# A nanobody against bacterial histidinol-phosphatase

The starting design is a nanobody that sits mainly on surface loops of a bacterial histidinol-phosphatase. All structures and binding effects here are model predictions, and experiments might show otherwise.

Target: MIANYHTHTARCHHADGTDREYVEAAIAAGMTTLGFSDHTPQFYPNGFVSNMRMTPEEAPEYVRSIRELAREYQDKIRIYVGFEAEYWPRMFGKLWEYCRELGVDYLILGQHFYDGDNTLYFGSRLEEKEMLTLYVDRVLEALSTGCFSYVAHPDLPNFVGDPAWYSSEMRRLCEGAKKMNVPLEVNMLGFVGHRQYPCERFFKIAREVGNEIVLGCDAHTPKSLSDIESQNALLTFANRLGLSPLPEISLRAV

Starting nanobody: QVQLVESGGGSVQAGGSLRLSCAASGNLSANGELGWFRQAPGKEREGVAALMLAFGNMYYADSVKGRFTVSLDNAKNTVYLQMNSLKPEDTALYYCAATKESYFQGKINADDFDYWGQGTQVTVSA

Predicted starting complex, target first:
């Protein structure tokens, strides 16, 4: 991989390593572009404190740290700073304004939960048709804002219901993303971890629709960025499905 | 196969503290949940706390929020339940449980858990 835009930091409390270690691991793997996209801070109305994301108070230091590394390593690698964001309609407006205040470069859409970190996890075993429809509706609404550079692990849902419903709803997702020119991610973390994503049933639909494809490491440790063997295996998986991943993408400005 | 062994139960006076441990052997799913459940005599088993392994998120029953803390030591493959400000109502047999895959849909549901320990008794006297 020469470009990766999906990289977490220790600030999400389920990743390790220093910001510098991620940069050096990316350089060691021959990457020329690295984007940081940790989980966003959030502004919960009821005093809830999420354990999977930085606080709003930590976010300025996150941006400053990455910008300092971008200057230091400018001769070796291009570095962007952004976030992996949930789209929760009642909370997104304030989050977007805060991301603009922070001066981040980009957002990627990582739709894990319905409406806050303590609600339906879309990666859980989904037996109900309505749960899959909620996911597709939420993703398409998020994309209609124009705020997201790509969809991270679009095949996150572990739907175990009617295959015809899966095909219909996920085709609707793929067609919407195609119409809005938003790439879809084949995710390395899920691939290495043997998760329900990336999955063939989804990407066969994406191939038929003709979606643009991007590879993403979803790195939670610096080693993921230097693991060329796994990166090559992920590319082989994508190529075997008839996908042609973009080597780099154009980011949508915040 | 995952095997779970609880320890740390016992008797304590109201207001006291206990720390439960659950040693896991075998491969926990990186995308699953670890949970603590309890069952008082004559009552249904209820969820107490859970940890999503994918994100490290922690969830608590309303009755224990602010008093109980779940944590994981990856090096020892051990999940803990720190129980503070204990009340007589906390008296129960406490179980550690794990899932094969994620089932989290906004609450801690015993029917979603695949592997169970044998339980450890916690008794809180007035």
């Amino acid at each position: 991989m020469i470009a990766n835009y999906h990289t977490h930091t220790a600030r999400c409390h389920h990743a390790d390593g220093t910001d510098r270690e991620y940069v050096e691991a990316a350089i060691a793997a021959g990457m020329t572009t690295l984007g940081f996209s940790d989980h966003t801070p959030q502004f919960y109305p009821n005093g809830f404190v999420s354990n999977m994301r930085m606080t709003p108070e930590e976010a300025p230091e996150y941006v400053r740290s990455i910008r300092e590394l971008a200057r230091e390593y400018q001769d070796k690698i291009r570095i962007y700073v952004g976030f992996e964001a949930e789209y929760w309609p009642r909370m997104f407006g304030k989050l977007w304004e805060y991301c603009r205040e922070l001066g981040v470069d980009y957002l990627i859409l990582g739709q894990h939960f319905y409406d806050g970190d303590n609600t339906l996890y879309f990666g859980s075993r989904l037996e109900e048709k309505e749960m899959l429809t909620l996911y597709v509706d939420r993703v398409l609404e998020a994309l209609s804002t124009g705020c997201f550079s790509y969809v991270a692990h679009p095949d996150l849902p572990n739907f175990v219901g009617d295959p015809a419903w899966y095909s219909s709803e996920m085709r609707r997702l793929c067609e919407g993303a195609k119409k809005m020119n938003v790439p879809l991610e084949v995710n390395m973390l899920g691939f290495v971890g043997h998760r329900q994503y990336p999955c063939e049933r989804f990407f066969k639909i994406a191939r038929e629709v003709g979606n643009e494809i991007v590879l993403g490491c979803d790195a939670h440790t610096p080693k993921s960025l230097s693991d060329i063997e796994s990166q090559n295996a992920l590319l082989t998986f994508a190529n075997r499905l008839g996908l042609s991943p973009l080597p780099e993408i154009s980011l949508r400005a915040v | 196969q995952v095997q779970l062994v609880e320890s740390g139960g016992g008797s304590v006076q109201a207001g006291g503290s206990l720390r439960l441990s659950c040693a896991a052997s075998g491969n926990l799913s990186a995308n699953g949940e670890l949970g603590w459940f309890r069952q008082a005599p004559g009552k249904e088993r209820e969820g107490v706390a859970a940890l999503m392994l994918a994100f490290g998120n922690m969830y608590y029953a309303d009755s224990v929020k602010g008093r109980f803390t779940v944590s994981l030591d990856n090096a020892k493959n051990t999940v803990y339940l720190q129980m503070n400000s204990l009340k007589p109502e906390d008296t129960a047999l406490y179980y550690c449980a794990a899932t094969k895959e994620s089932y989290f849909q906004g609450k801690i549901n015993a029917d979603d858990f695949d592997y169970w320990g044998q339980g450890t008794q916690v008794t809180v006297s007035a």

Numbering is sequential along each chain, not by an antibody scheme. CDR1 touches the target's Arg195, CDR2 lies against its Met52, Phe113 and Tyr121, and CDR3 follows its Asn118–Arg125 loop. Each step mutates the template, meaning the best design so far.

## CDR3 and the target's Asn118–Arg125 loop

Q: Is the F104I+Q105E variant predicted to bind less well than the template?

A: Yes, far less well. In the template's CDR3, Phe104 rests on the target's Asn118 and Tyr121, while Gln105 lies against its Leu120 and Met131. The variant cannot be placed reliably, so the lost ring and the added charge are both suspects.

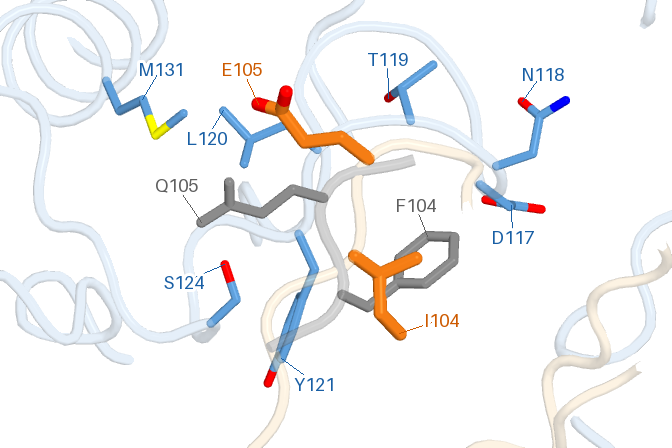
F104I+Q105E overlaid on the template's pose, with old side chains gray, new ones orange and target residues, including Leu120 and Tyr121, blue. In every panel, a dashed line is a polar contact in that particular model; a bond that most other predictions lack is treated as absent in the text.

Q: Would Y59R+E101Q+F104M+Q105R tighten or loosen the modelled grip?

A: Loosen it greatly, leaving no dependable pose. CDR2 loses Tyr59, which hydrogen-bonds to the target's Asp117 backbone. CDR3 loses the Phe104 ring and the charge that pairs Glu101 with the target's Arg125. No single mutation can be blamed.

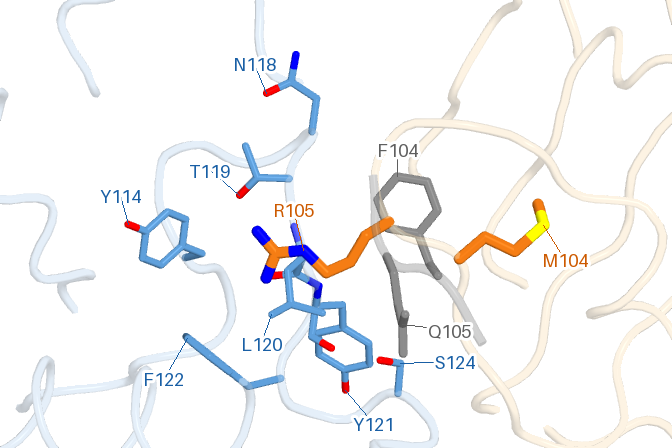
F104M+Q105R overlaid on the template's pose, near target Asn118, Tyr121 and Ser124.

## CDR2 and its flanking loops

Q: Does F55E+N57F impair predicted binding?

A: Yes. In CDR2, Phe55 nestles among the target's His14, Met52, His112, Phe113 and Tyr121. Glu55 covers less of this pocket but hydrogen-bonds to Tyr121. Phe57 adds contact with the target's Phe113, while binder Tyr59 loses its bond to Asp117. The trade seems unfavorable in this pairing.

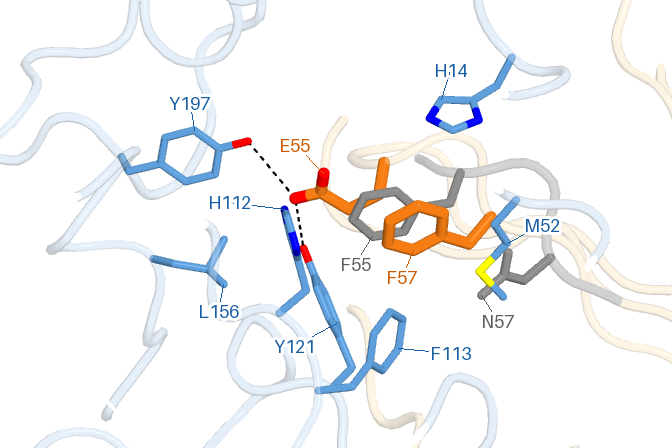
F55E+N57F with target Met52, His112, Phe113 and Tyr121.

Q: What is the predicted binding consequence of G56L+F104L?

A: Decline. Leu56 in CDR2 keeps glycine's backbone bond to the target's Asn51 and adds contact with His14. Leu104, however, only grazes the target's Tyr121 and loses phenylalanine's backbone bond to it. That looks the likelier cost.

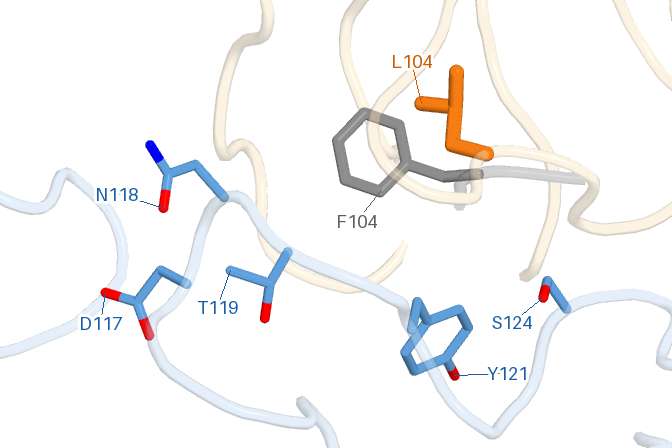
F104L with target Asn118, Tyr121 and Ser124.

Q: Should N31L+M52I bind less well than the template?

A: Yes, much less well in the model, which finds no trustworthy placement. Asn31 in CDR1 normally touches the target's Arg195, and the binder's Met52 in CDR2 meets its Phe113 and Tyr121. Isoleucine's branch near the backbone may fit poorly, or Asn31 may be missed.

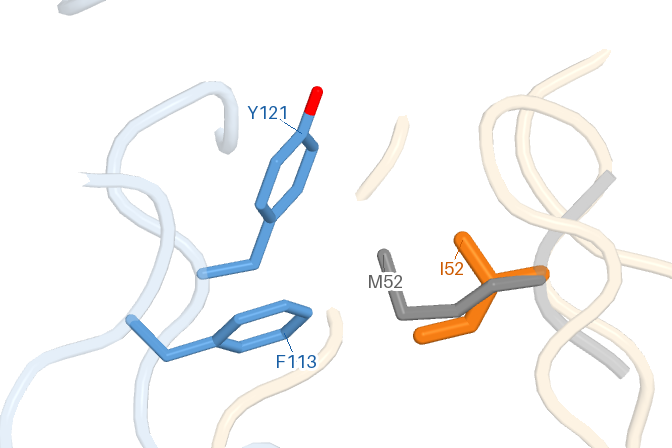
M52I with target Phe113 and Tyr121.

Q: Would N57L+Q105N tighten or loosen the predicted hold?

A: Loosen it. Leu57 extends asparagine's contact with the target's Met52 to Phe113 and Asp117. But the shorter Asn105 no longer reaches the target's Met131 or bonds to its Arg125 backbone, suggesting that length matters there.

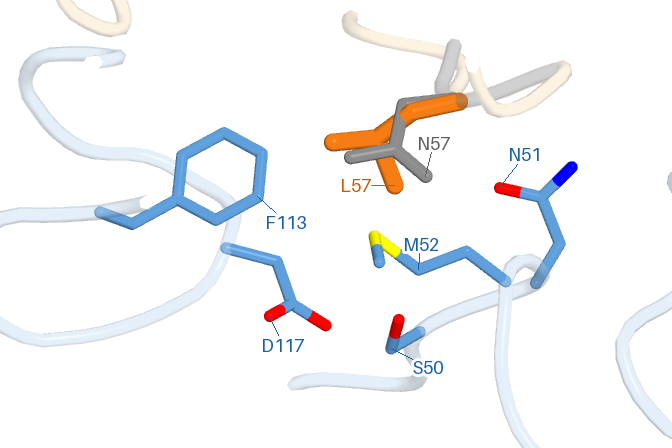
N57L with target Met52, Phe113 and Asp117.

Q: Does N57Q+Q105R impair modelled binding?

A: No, it improves it, and this variant becomes the template. Gln57 still touches the target's Met52 and adds hydrogen bonds along Ser50–Met52. Arg105 keeps glutamine's contacts, bonds to the target's Ser124 and forms a salt bridge with Glu128. Longer polar side chains plausibly help at both sites. Q105R also appeared in the second step, so its companions there probably drove that loss.

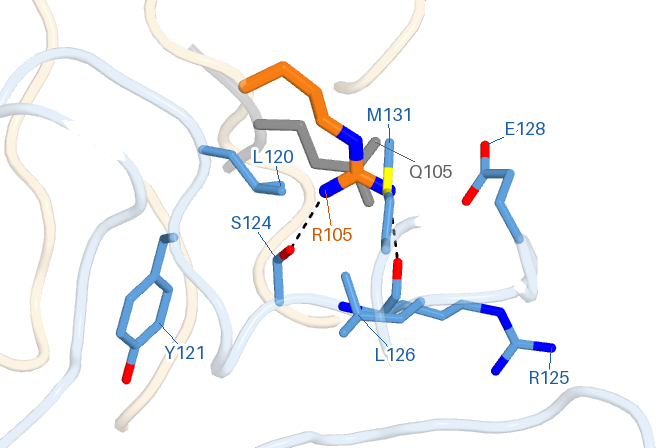
Q105R with target Ser124, Arg125, Glu128 and Met131.

Q: What verdict describes the predicted effect of F55E+Q57H on binding?

A: Improvement, and both mutations are kept. Glu55 again trades some of phenylalanine's packing for a hydrogen bond to the target's Tyr121. His57 gives up glutamine's bonds, but lies against the target's Met52 and Phe113 and bonds to Asn118 and the Asp117 backbone, which binder Tyr59 releases. F55E fared worse beside Phe57 on the earlier template, so a ring that can also hydrogen-bond may be the difference.

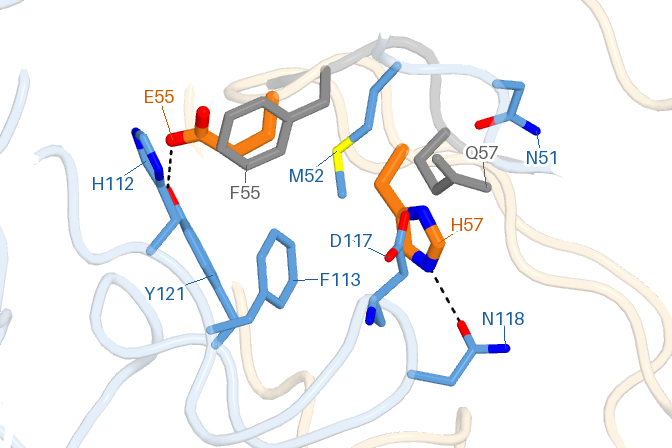
F55E+Q57H with target Phe113, Asp117, Asn118 and Tyr121.

Q: Is A30V+E33D+M52L+N109R expected to bind less well than the template?

A: No, it is predicted to bind better, and all four carry forward. In CDR1, Val30 rests on the target's Arg195, whereas alanine only brushed Gly193. Leu52 keeps methionine's contacts with the target's Phe113 and Tyr121. Positions 33 in CDR1 and 109 in CDR3 make no lasting contact before or after. Val30's packing may help, but it is not tested alone.

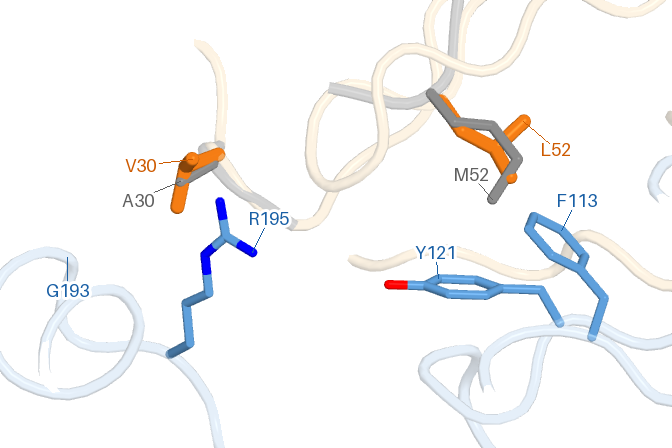
M52L+A30V with target Phe113, Tyr121 and Arg195.

## The CDR2 tip and the middle of CDR3

Q: Would A54P+E55Y tighten or loosen the computed grip?

A: Loosen it sharply. Pro54 retains alanine's backbone bond to the target's Arg195. Tyr55 touches more of the pocket but lacks glutamate's bond to Tyr121, while binder Asn31 and His57 lose contact with the target's Arg195 and Met52, respectively. Added bulk or proline's rigidity may displace these neighbors.

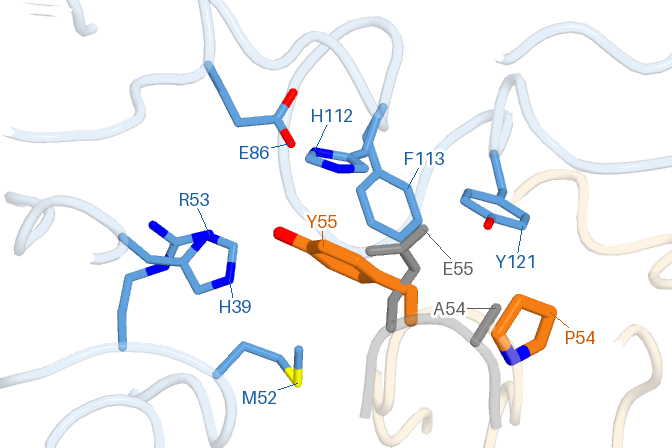
E55Y+A54P with target His39, His112, Phe113 and Tyr121.

Q: Does E101L+G106D impair predicted binding?

A: Yes, severely, and no reliable pose remains. Leucine cannot reproduce Glu101's salt bridge to the target's Arg125 or its hydrogen bond to Asn158. Gly106, also in CDR3, pairs backbone to backbone with the target's Thr119, where aspartate might be crowded.

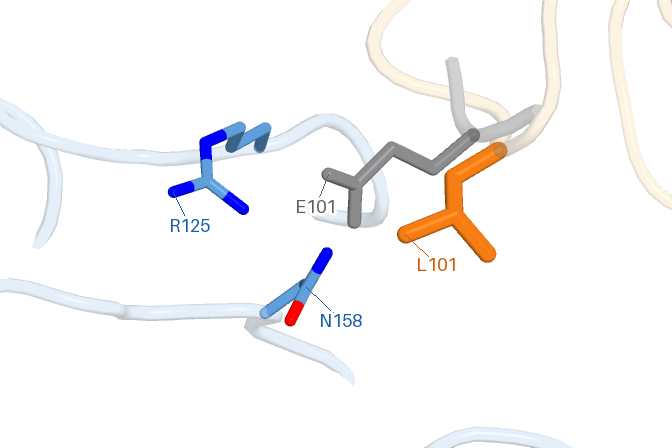
E101L overlaid on the template's pose, near target Arg125 and Asn158.

Q: What does A54S+E55K do to modelled binding?

A: Decline, and a steep one, with the pose left uncertain. Ala54 bonds to the target's Arg195 through its backbone, which serine could also do. Lys55 reverses the charge beside the target's His112 and Tyr121, which seems the likelier disruption.

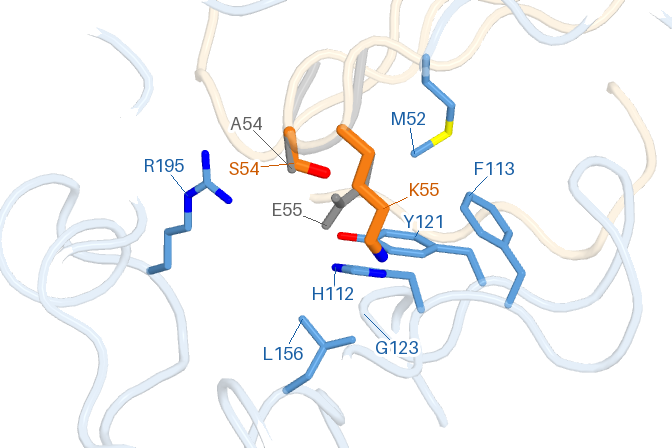
E55K+A54S overlaid on the template's pose, near target His112, Tyr121 and Arg195.

Q: Is F104Y+R105L predicted to bind less well than the template?

A: Yes, far less well. Tyr104 gains hydrogen bonds to the target's Asn118 and Ser124 but leaves Phe113. Leu105 keeps arginine's packing on the target's Leu120 and Met131, without its bonds to Ser124 and Arg125. Binder Gly106 also comes away from Thr119, so the new bonds apparently cannot offset the losses.

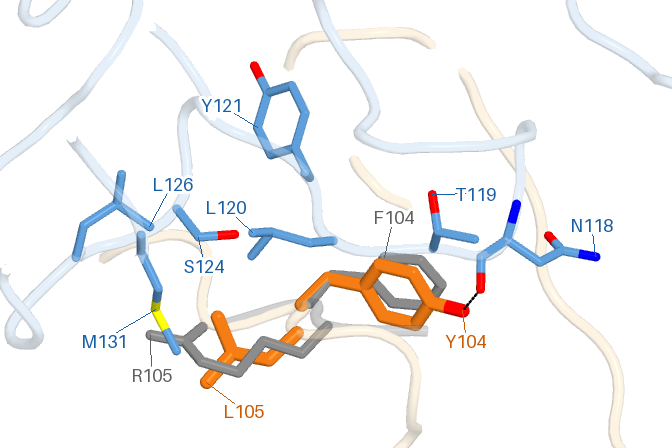
F104Y+R105L with target Asn118, Leu120, Ser124 and Met131.

Q: Would A54P+H57L+M58P+R105N tighten or loosen the predicted hold?

A: Loosen it greatly. CDR2 appears to shift, with Pro54 spreading over the target's Arg195–Tyr197 and Leu57 entering the His112 pocket. His57's hydrogen bonds vanish, as do the bonds from Met58 to the target's Asn51 and from Glu55 to its Tyr121. Asn105 again falls short of Met131. Extra packing seems a poor substitute for these anchors.

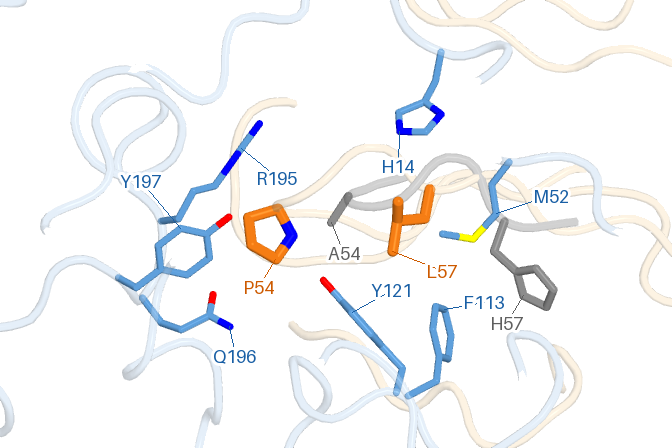
H57L+A54P with target Met52, Phe113, Tyr121 and Arg195.

Q: Does E101L+F104V impair computed binding?

A: Yes, heavily, and the variant has no credible placement. The acid facing the target's Arg125 is gone again, and valine is probably too small to span its Phe113, Asn118 and Tyr121 as Phe104 does.

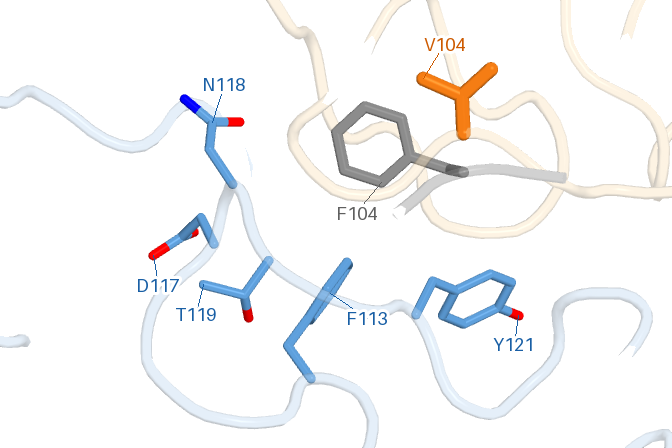
F104V overlaid on the template's pose, near target Phe113, Asn118 and Tyr121.

## The whole interface

The best design comes from the ninth step and carries A30V+E33D+M52L+F55E+N57H+Q105R+N109R. It is predicted to bind far better than the start, with a confidently modelled interface.

Final nanobody: QVQLVESGGGSVQAGGSLRLSCAASGNLSVNGDLGWFRQAPGKEREGVAALLLAEGHMYYADSVKGRFTVSLDNAKNTVYLQMNSLKPEDTALYYCAATKESYFRGKIRADDFDYWGQGTQVTVSA

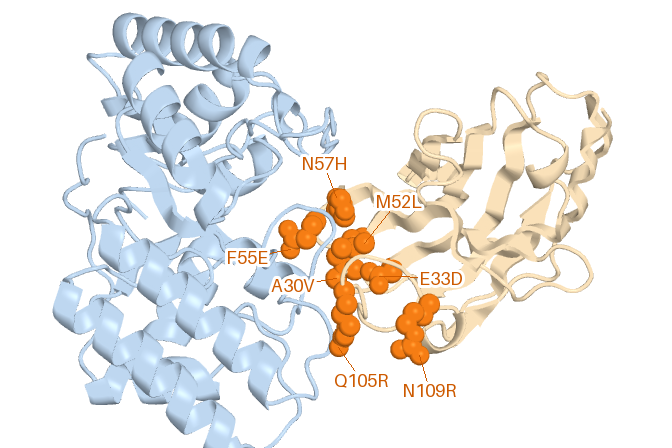
The final complex, with the target pale blue, the binder pale orange and side chains that differ from the start as orange spheres.

Q: What does this target want from a binder?

A: In CDR3, the predictions favor an acid at 101 facing the target's Arg125, phenylalanine at 104 against its Tyr121, and a long polar residue, preferably arginine, at 105. Glycine at 106 completes the backbone pairing along that loop.

In CDR2, they favor leucine at 52 against the target's aromatic rings, glutamate at 55 together with histidine at 57, and backbone bonds from Ala54, Gly56 and Met58. In CDR1, Val30 and Asn31 cover the target's Arg195.

Since mutations come in groups, individual roles remain inferences. With that caution, the predictions argue against removing the charge at 101, replacing Phe104, asparagine or leucine at 105, proline at 54 and lysine at 55. They also discourage exchanging hydrogen bonds for hydrophobic bulk at 57.